Q: What is the target, and where does the binder sit?

A: It is a DUF1616 domain-containing protein from Candidatus Nomurabacteria. A 64-residue minibinder lays three strands against a patch of its strands and loops. Every structure and binding outcome here is computed, and none is measured.

Q: Here is the target sequence: MMVNIMLKVNFFHICENAILESGTNNVSLINIFENINANNFPAIHPVLRIVVGLENKNPGIYDVELVFLDEKAEILKIPAKVTIGTNGKGNWVHKIISYPIPRELTHQIKLNYEGKTIYTGYLTINNK

And the starting binder: PKVKPESELDRFLKELEKEEIKKGLKLSLVEYPLDNGDKASFVIVYDEDGNVIDAYVFIKRRRR

Structure prediction before any mutation:
Amino acid sequence: MMVNIMLKVNFFHICENAILESGTNNVSLINIFENINANNFPAIHPVLRIVVGLENKNPGIYDVELVFLDEKAEILKIPAKVTIGTNGKGNWVHKIISYPIPRELTHQIKLNYEGKTIYTGYLTINNK
Amino acid sequence: PKVKPESELDRFLKELEKEEIKKGLKLSLVEYPLDNGDKASFVIVYDEDGNVIDAYVFIKRRRR
Repeated sequence: MMVNIMLKVNFFHICENAILESGTNNVSLINIFENINANNFPAIHPVLRIVVGLENKNPGIYDVELVFLDEKAEILKIPAKVTIGTNGKGNWVHKIISYPIPRELTHQIKLNYEGKTIYTGYLTINNK
Repeated sequence: PKVKPESELDRFLKELEKEEIKKGLKLSLVEYPLDNGDKASFVIVYDEDGNVIDAYVFIKRRRR
């Protein structure tokens, strides 16, 4: 049933840190980045955060999924629950410690809802 | 170090499973081929909520 047809993505960022303000759900983003440099592969990046602003007219808890891929393989698949408040907005910060980087290939970060990809982000991997 | 030789994988998994299962954590082992013919096995640690909270990589060198 498509009663709640779309979960809208208002923003999608990869950052070093993020702070959700208590009581307001306002978010501060610290060091937004779009690439990671590594000099040997495989590599592990110490920490990153995926920050997503979601919107829907219906408040509630939405089951979503982050899927991380490069062109050769799925890297991570992370189910999550995101709360959309009475104002129709839900800001979400997802921390990943020890992010895996198998090879020098761009990562796609797909946000899925009800079996459909509603956003694709990109993280470039450089050999430097 | 998080990057380890593959020969250490079985022992590492046994020790880690004892500790992580006790804490309600989950482990996933995923193998990725590398461009040079080696293979990387990632041990990914998830908490009860499905967050990735750690990962380790083990390298299996290609045999000749």

Which residues form the site?

A: Target L76, I78 and I96 offer hydrophobic surface, as do P42, I44, P100 and P102, while K72 and R103 add charge. Each trial is compared with the template, the best design so far.

Q: Binder I44, in strand 2, rests against target L76. If I introduce I44Y, does binding go down?

A: Yes, predicted binding drops. The variant cannot be placed reliably, perhaps because the ring needs more room than isoleucine.

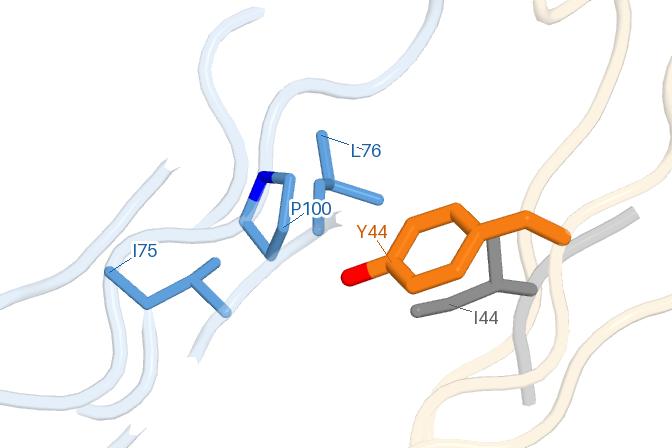
I44Y beside target I75, L76 and P100, with the old side chain gray, the new orange and target residues blue. These views use one predicted model apiece and draw its polar contacts as dashes; the text follows the consensus of the predictions, so the two can differ.

Q: Binder G50, in strand 3, grazes target I78. With G50N, should we expect improvement?

A: Yes, a large one is expected, and G50N enters the template. N50 hydrogen-bonds to the target P79 backbone and, through its own backbone, to target H94. Binder N51 and V52 gain bonds to the target K95 backbone, though V52 leaves target I78. Asparagine probably secures the pairing between strands.

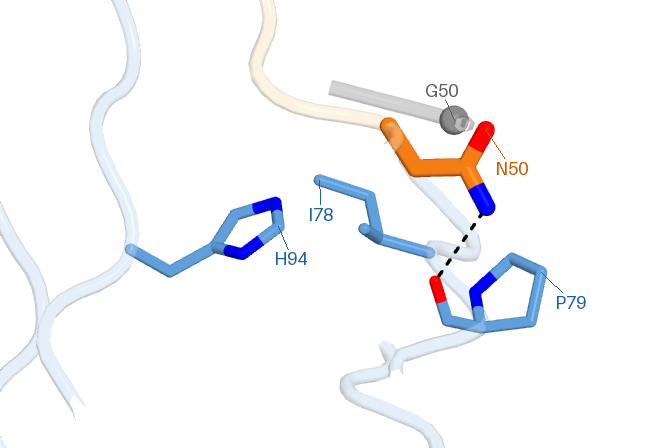
G50N with target I78, P79 and H94.

Q: Binder K4, in a loop, and S41, in strand 2, lack steady target contacts. Would K4L with S41I hurt binding?

A: No, they are predicted to help, and both carry forward. Neither new residue engages the target. Binder V30 gains contact with target I75 and binder A55 with target I44, while binder D54 loses its bond to target S98. The benefit may be indirect, since isoleucine suits strands, but neither mutation is isolated.

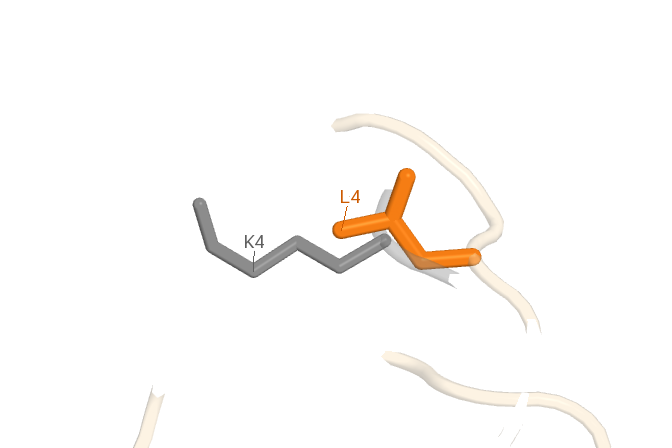
K4L, with no target residue near enough to draw.

Q: Binder Y32, in strand 1, hydrogen-bonds to target D70 and R103 and lies against A73, I75 and P102. I need a binder at least as good as the template. Does Y32G clear that bar?

A: No, it is predicted to fall far short. Glycine only brushes target R103, and binder D35 loses its salt bridge to that arginine. Removing so much packing is the likely cost.

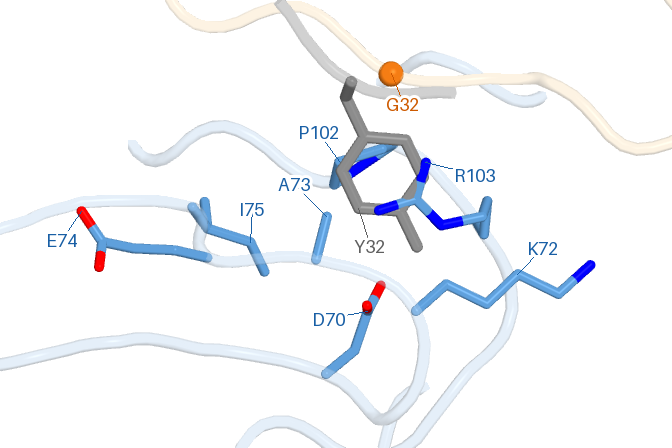
Y32G with target D70, A73, I75, P102 and R103.

Q: Binder loop residue D49 skims target H94, and I53, in strand 3, skims target I97 and S98. Suppose D49N and I53V are present. Is the binder poorer?

A: No, it is modelled as about equal, so the template stays. Both light contacts persist, though binder V30 leaves target I75. These conservative changes seem peripheral.

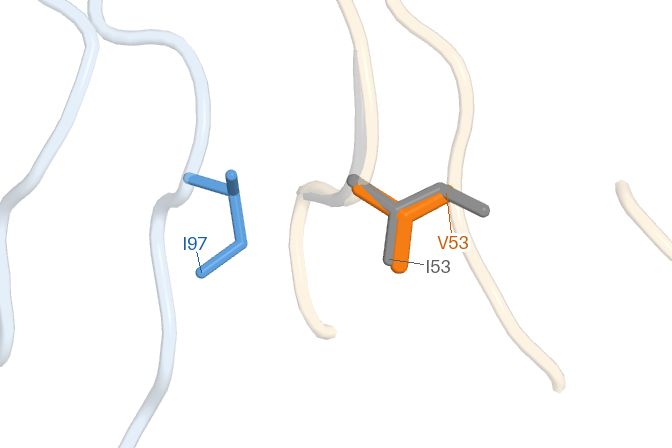
I53V beside target I97.

Q: Binder Y46, in strand 2, leans on target I78. So if I introduce Y46F, does binding go down?

A: No, predicted binding holds steady, and the template is unchanged. Phenylalanine meets target I78 only lightly, suggesting that neither the hydroxyl nor close packing here matters much.

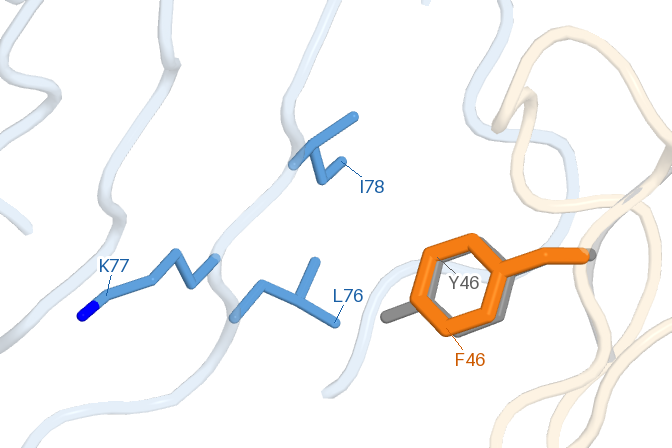
Y46F with target L76, K77 and I78.

Q: Binder E20, in the helix, has no lasting target contact, while F42, in strand 2, nestles among target P42, I44, P100 and P102. Should we expect E20L with F42Y to improve things?

A: Yes, improvement is expected, and both join the template. Y42 keeps the packing and adds hydrogen bonds to the target backbone at A43 and I101. Binder L20 makes no steady contact, so the new hydroxyl is the plausible explanation, though the pair is never separated.

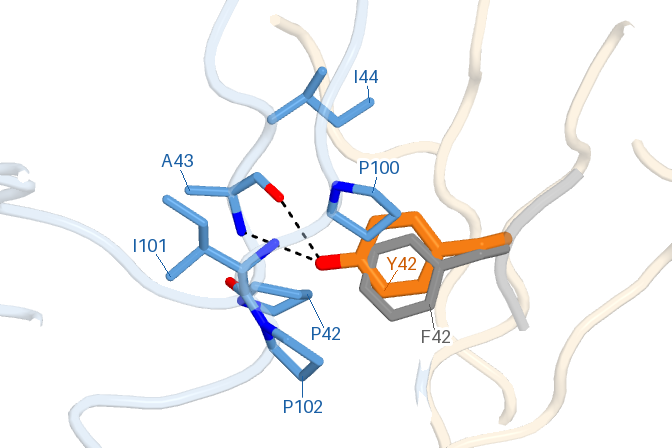
F42Y among target P42, A43, I44, P100, I101 and P102.

Q: Binder P1, in the opening loop, rests on target I44, which binder Y56 in strand 3 just grazes. Would P1I with Y56M hurt?

A: Yes, the pair is predicted to hurt. I1 moves onto target P42, M56 still grazes target I44, and binder P33 leaves target A73. These contacts don't reveal which mutation is responsible.

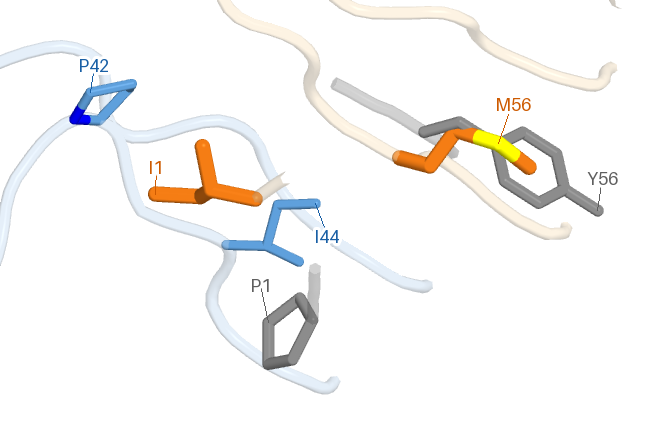
P1I and Y56M near target P42 and I44, with the old binder laid onto the new pose.

Q: Binder L34, in strand 1, brushes target P102 and R103, and binder A55, in strand 3, sits against target I44 and S98. Does L34R with A55L at least match the template?

A: No, the prediction falls far short, with no dependable placement. Leucine may crowd the interface, or arginine may repel target R103.

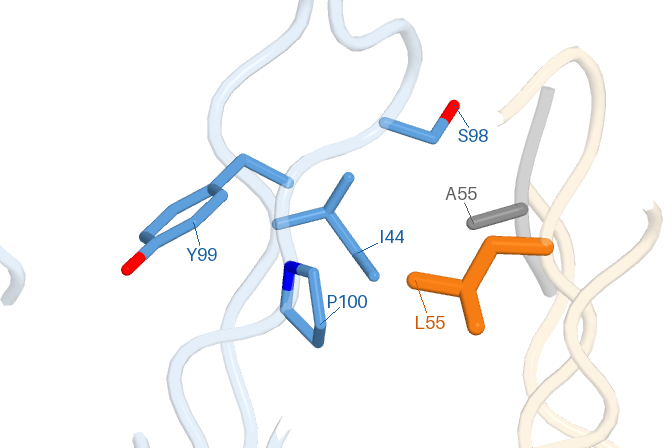
A55L with target I44, S98, Y99 and P100.

Q: Suppose A55V and Y56I are present, changing both of those neighbours of target I44. Is the binder poorer?

A: Yes, far poorer in the prediction, and no convincing complex forms. Both branched residues normally suit strands, so lack of space at position 55, or losing the tyrosine, seems a likelier cause.

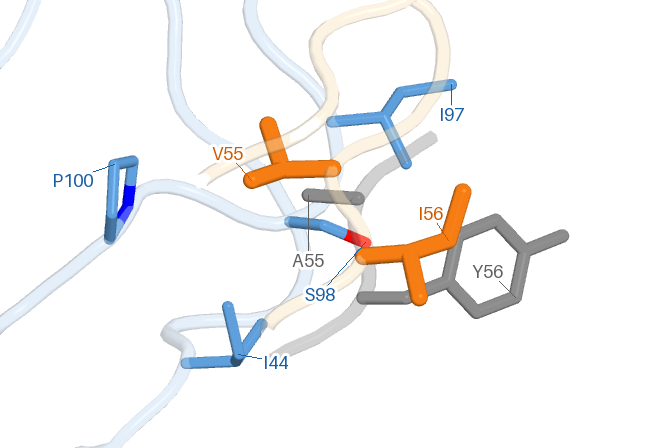
A55V and Y56I with target I44, I97, S98 and P100.

Q: Binder I44 still contacts target L76. If I introduce I44Y into the current template, does binding go down?

A: Yes, predicted binding drops sharply. Y44 reaches target L76 and P100 and bonds to the I75 backbone. However, binder A40 and Y42 lose target P42, and Y42 loses its bond to target A43. The bigger ring apparently gains contacts by displacing its neighbours.

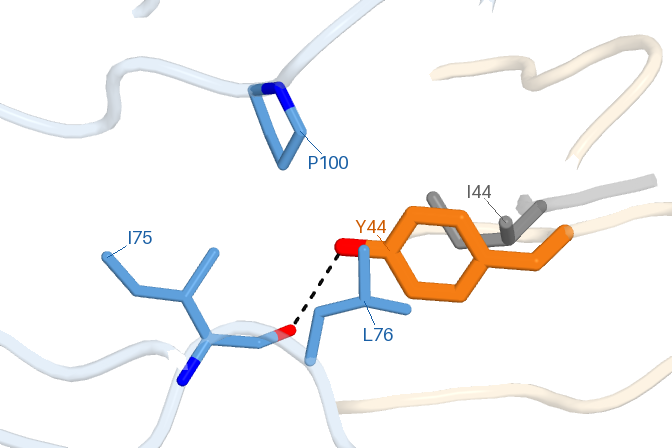
I44Y with target I75, L76 and P100.

Q: If we introduce A55K alone, where alanine meets target I44 and S98, should we expect improvement?

A: No, expect a steep decline, with no trustworthy bound arrangement. This isolates position 55, where a long, charged side chain probably cannot fit.

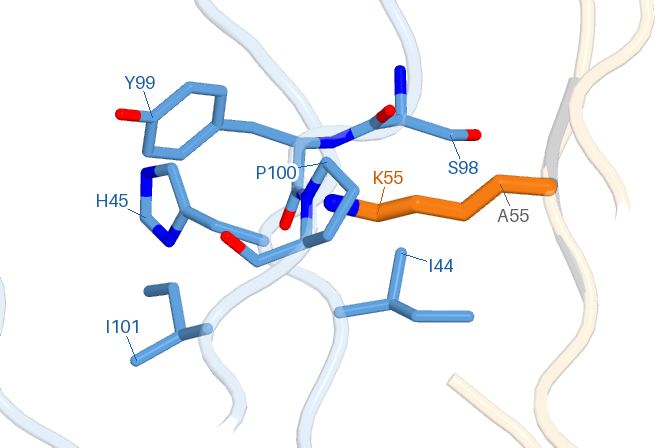
A55K laid onto the earlier pose, near target I44, S98 and P100.

Q: Binder E19, in the helix, lacks steady contacts, while N50 bonds to target P79 and H94. Would E19D with N50D hurt?

A: Yes, it's predicted to hurt. D50 keeps the backbone bond to target H94 but merely rests against P79. Aspartate cannot donate a hydrogen bond to a backbone carbonyl as asparagine can, a likely reason, although E19D may contribute.

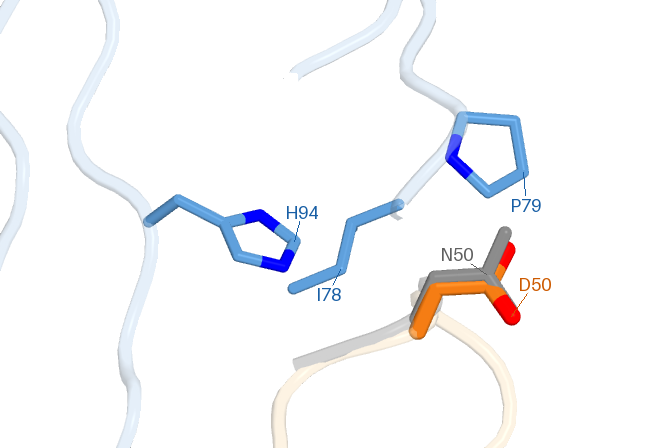
N50D with target I78, P79 and H94.

Q: In strand 3, binder V52 pairs with the backbone of target K95 and I97 and touches I96, while binder D54 skims target S98. Is V52L with D54E at least as good as the template?

A: No, it is predicted to fall short. L52 touches more residues, including target L76, but loses the K95 bond, and binder I44 loses target L76. Binder E54 stays marginal. Leucine's extra bulk may disturb the strand pairing.

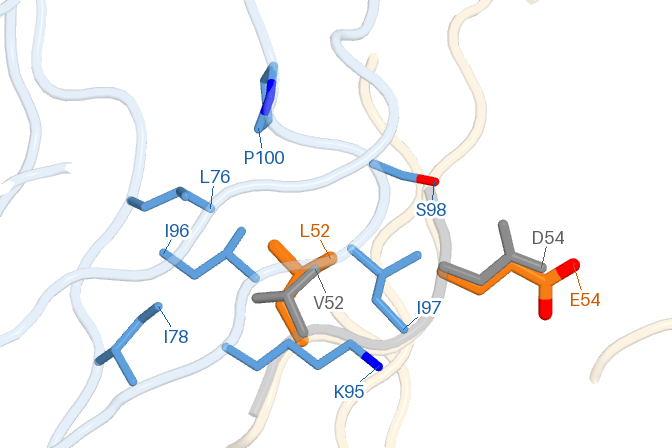
V52L and D54E with target L76, K95, I96, I97 and S98.

Q: Suppose P1I comes alone, replacing the proline that lies on target I44. Is the binder poorer?

A: No, it is predicted to be about as good, and the template stays. I1 only brushes target A43, so the proline's contact looks dispensable. That points to Y56M, alone or in combination, in the earlier decline.

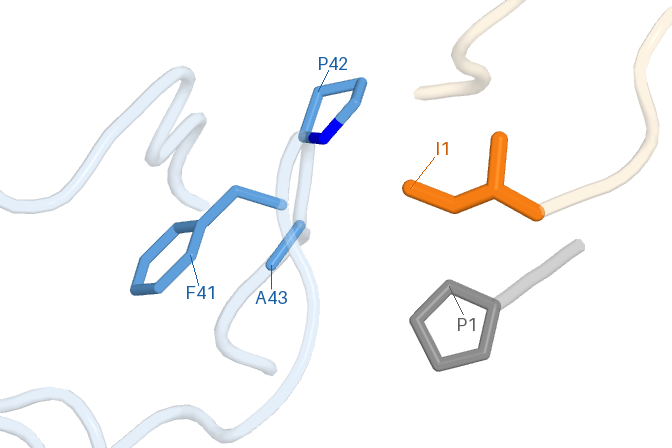
P1I near target F41, P42 and A43, with the old binder laid onto the new pose.

Q: Binder Y46 meets target I78, and binder A55 meets target I44 and S98. If I introduce Y46W and A55Q, does binding go down?

A: Yes, predicted binding falls steeply, and the binder finds no reliable position. Crowding at 55 again fits, though tryptophan could add to it.

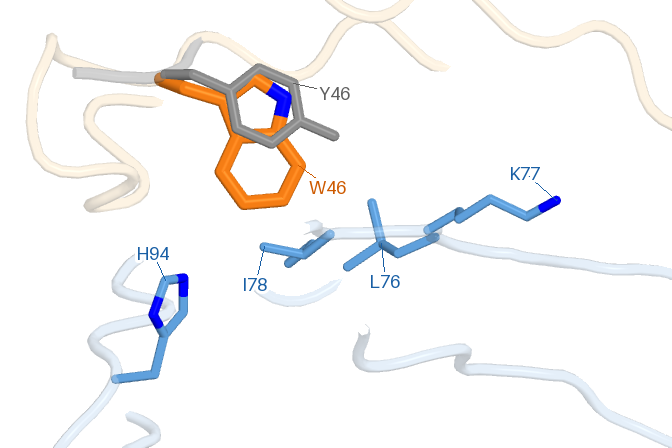
Y46W laid onto the earlier pose, near target L76, K77, I78 and H94.

Q: Binder Y42 sits among the target prolines with its two hydrogen bonds, and binder I59, in strand 3, touches target P42. Should we expect Y42R with I59V to improve the binder?

A: No, expect a large decline. No credible complex emerges. Flexible, charged arginine probably replaces the ring poorly, and the shorter valine may cost packing too.

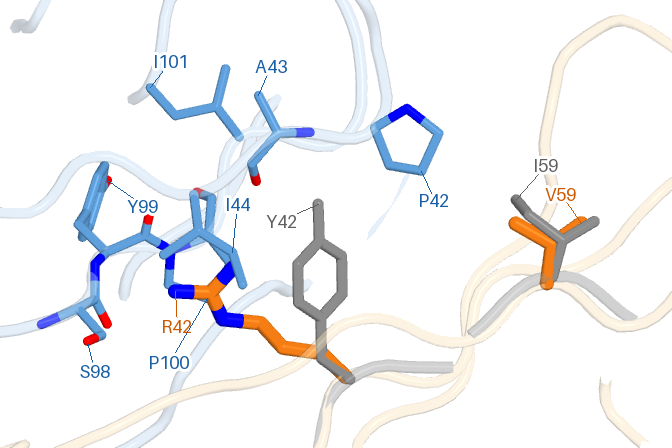
Y42R and I59V laid onto the earlier pose, near target P42, A43, I44, P100 and I101.

Q: Binder Y32 bonds to target D70 and contacts A73, I75, P102 and R103, while binder Y56 grazes target I44. Would Y32F with Y56A hurt?

A: Yes, predicted binding suffers. F32 keeps most of the packing but loses target D70, and the salt bridge from binder D35 to target R103 disappears. Binder A56 still grazes target I44. Either mutation could matter, since Y56 may support the binder's own fold.

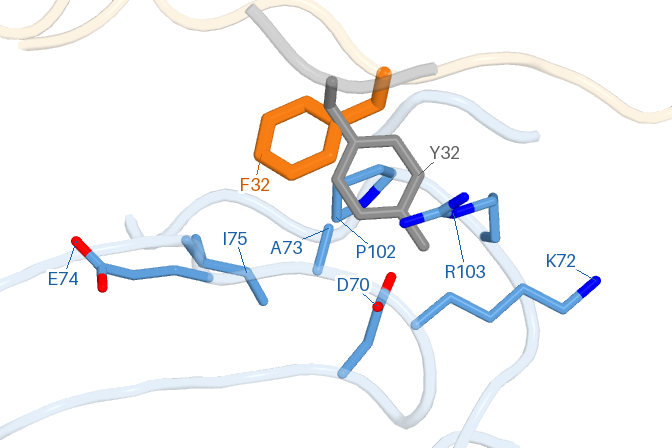
Y32F with target D70, A73, I75, P102 and R103.

Q: Take that same Y32, and binder Y46 on target I78. Does Y32L with Y46I clear the template's bar?

A: Yes, it is predicted to match the template, without replacing it. L32 holds target I75 and P102, binder I46 has no steady contact, and binder L34 gains target P42 and P102. Hydrophobic bulk at 32 apparently can suffice without the hydrogen bond.

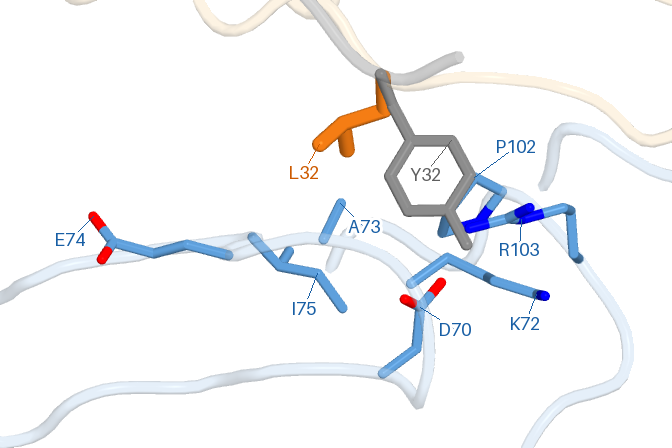
Y32L with target D70, A73, I75, P102 and R103.

Q: Which design ranks best overall?

A: The one carrying K4L, E20L, S41I, F42Y and G50N, which ranks far above the start and has a confidently predicted interface: PKVLPESELDRFLKELEKELIKKGLKLSLVEYPLDNGDKAIYVIVYDEDNNVIDAYVFIKRRRR

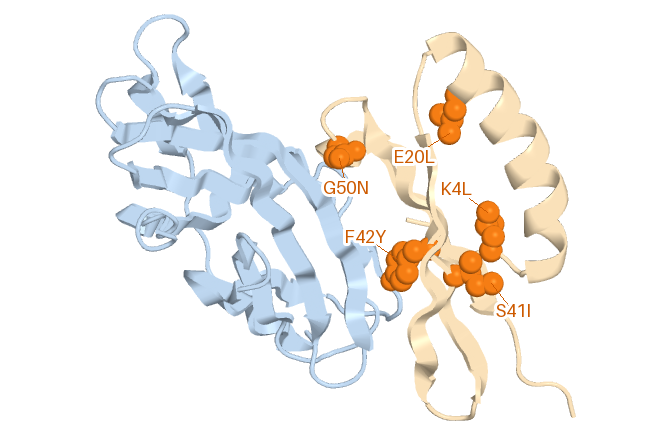
The final complex, with the target pale blue, the binder pale orange and side chains differing from the start as orange spheres.

Q: What does this target want from a binder?

A: The predictions favor a strand paired with target K95 and I97, with valine at binder position 52 and asparagine at 50 to reach the target P79 backbone. They favor tyrosine at binder 42, combining proline packing with bonds to the target backbone, and a sizeable hydrophobic side chain at 32, such as tyrosine or leucine.

Binder positions 1, 46, 49 and 53 appear to tolerate modest changes. The predictions favor keeping alanine at 55, isoleucine at 44 and probably tyrosine at 56. They argue against glycine at 32, tyrosine at 44 and larger residues at 55, and, on the evidence of paired mutations, against arginine at 42, aspartate at 50 and leucine at 52.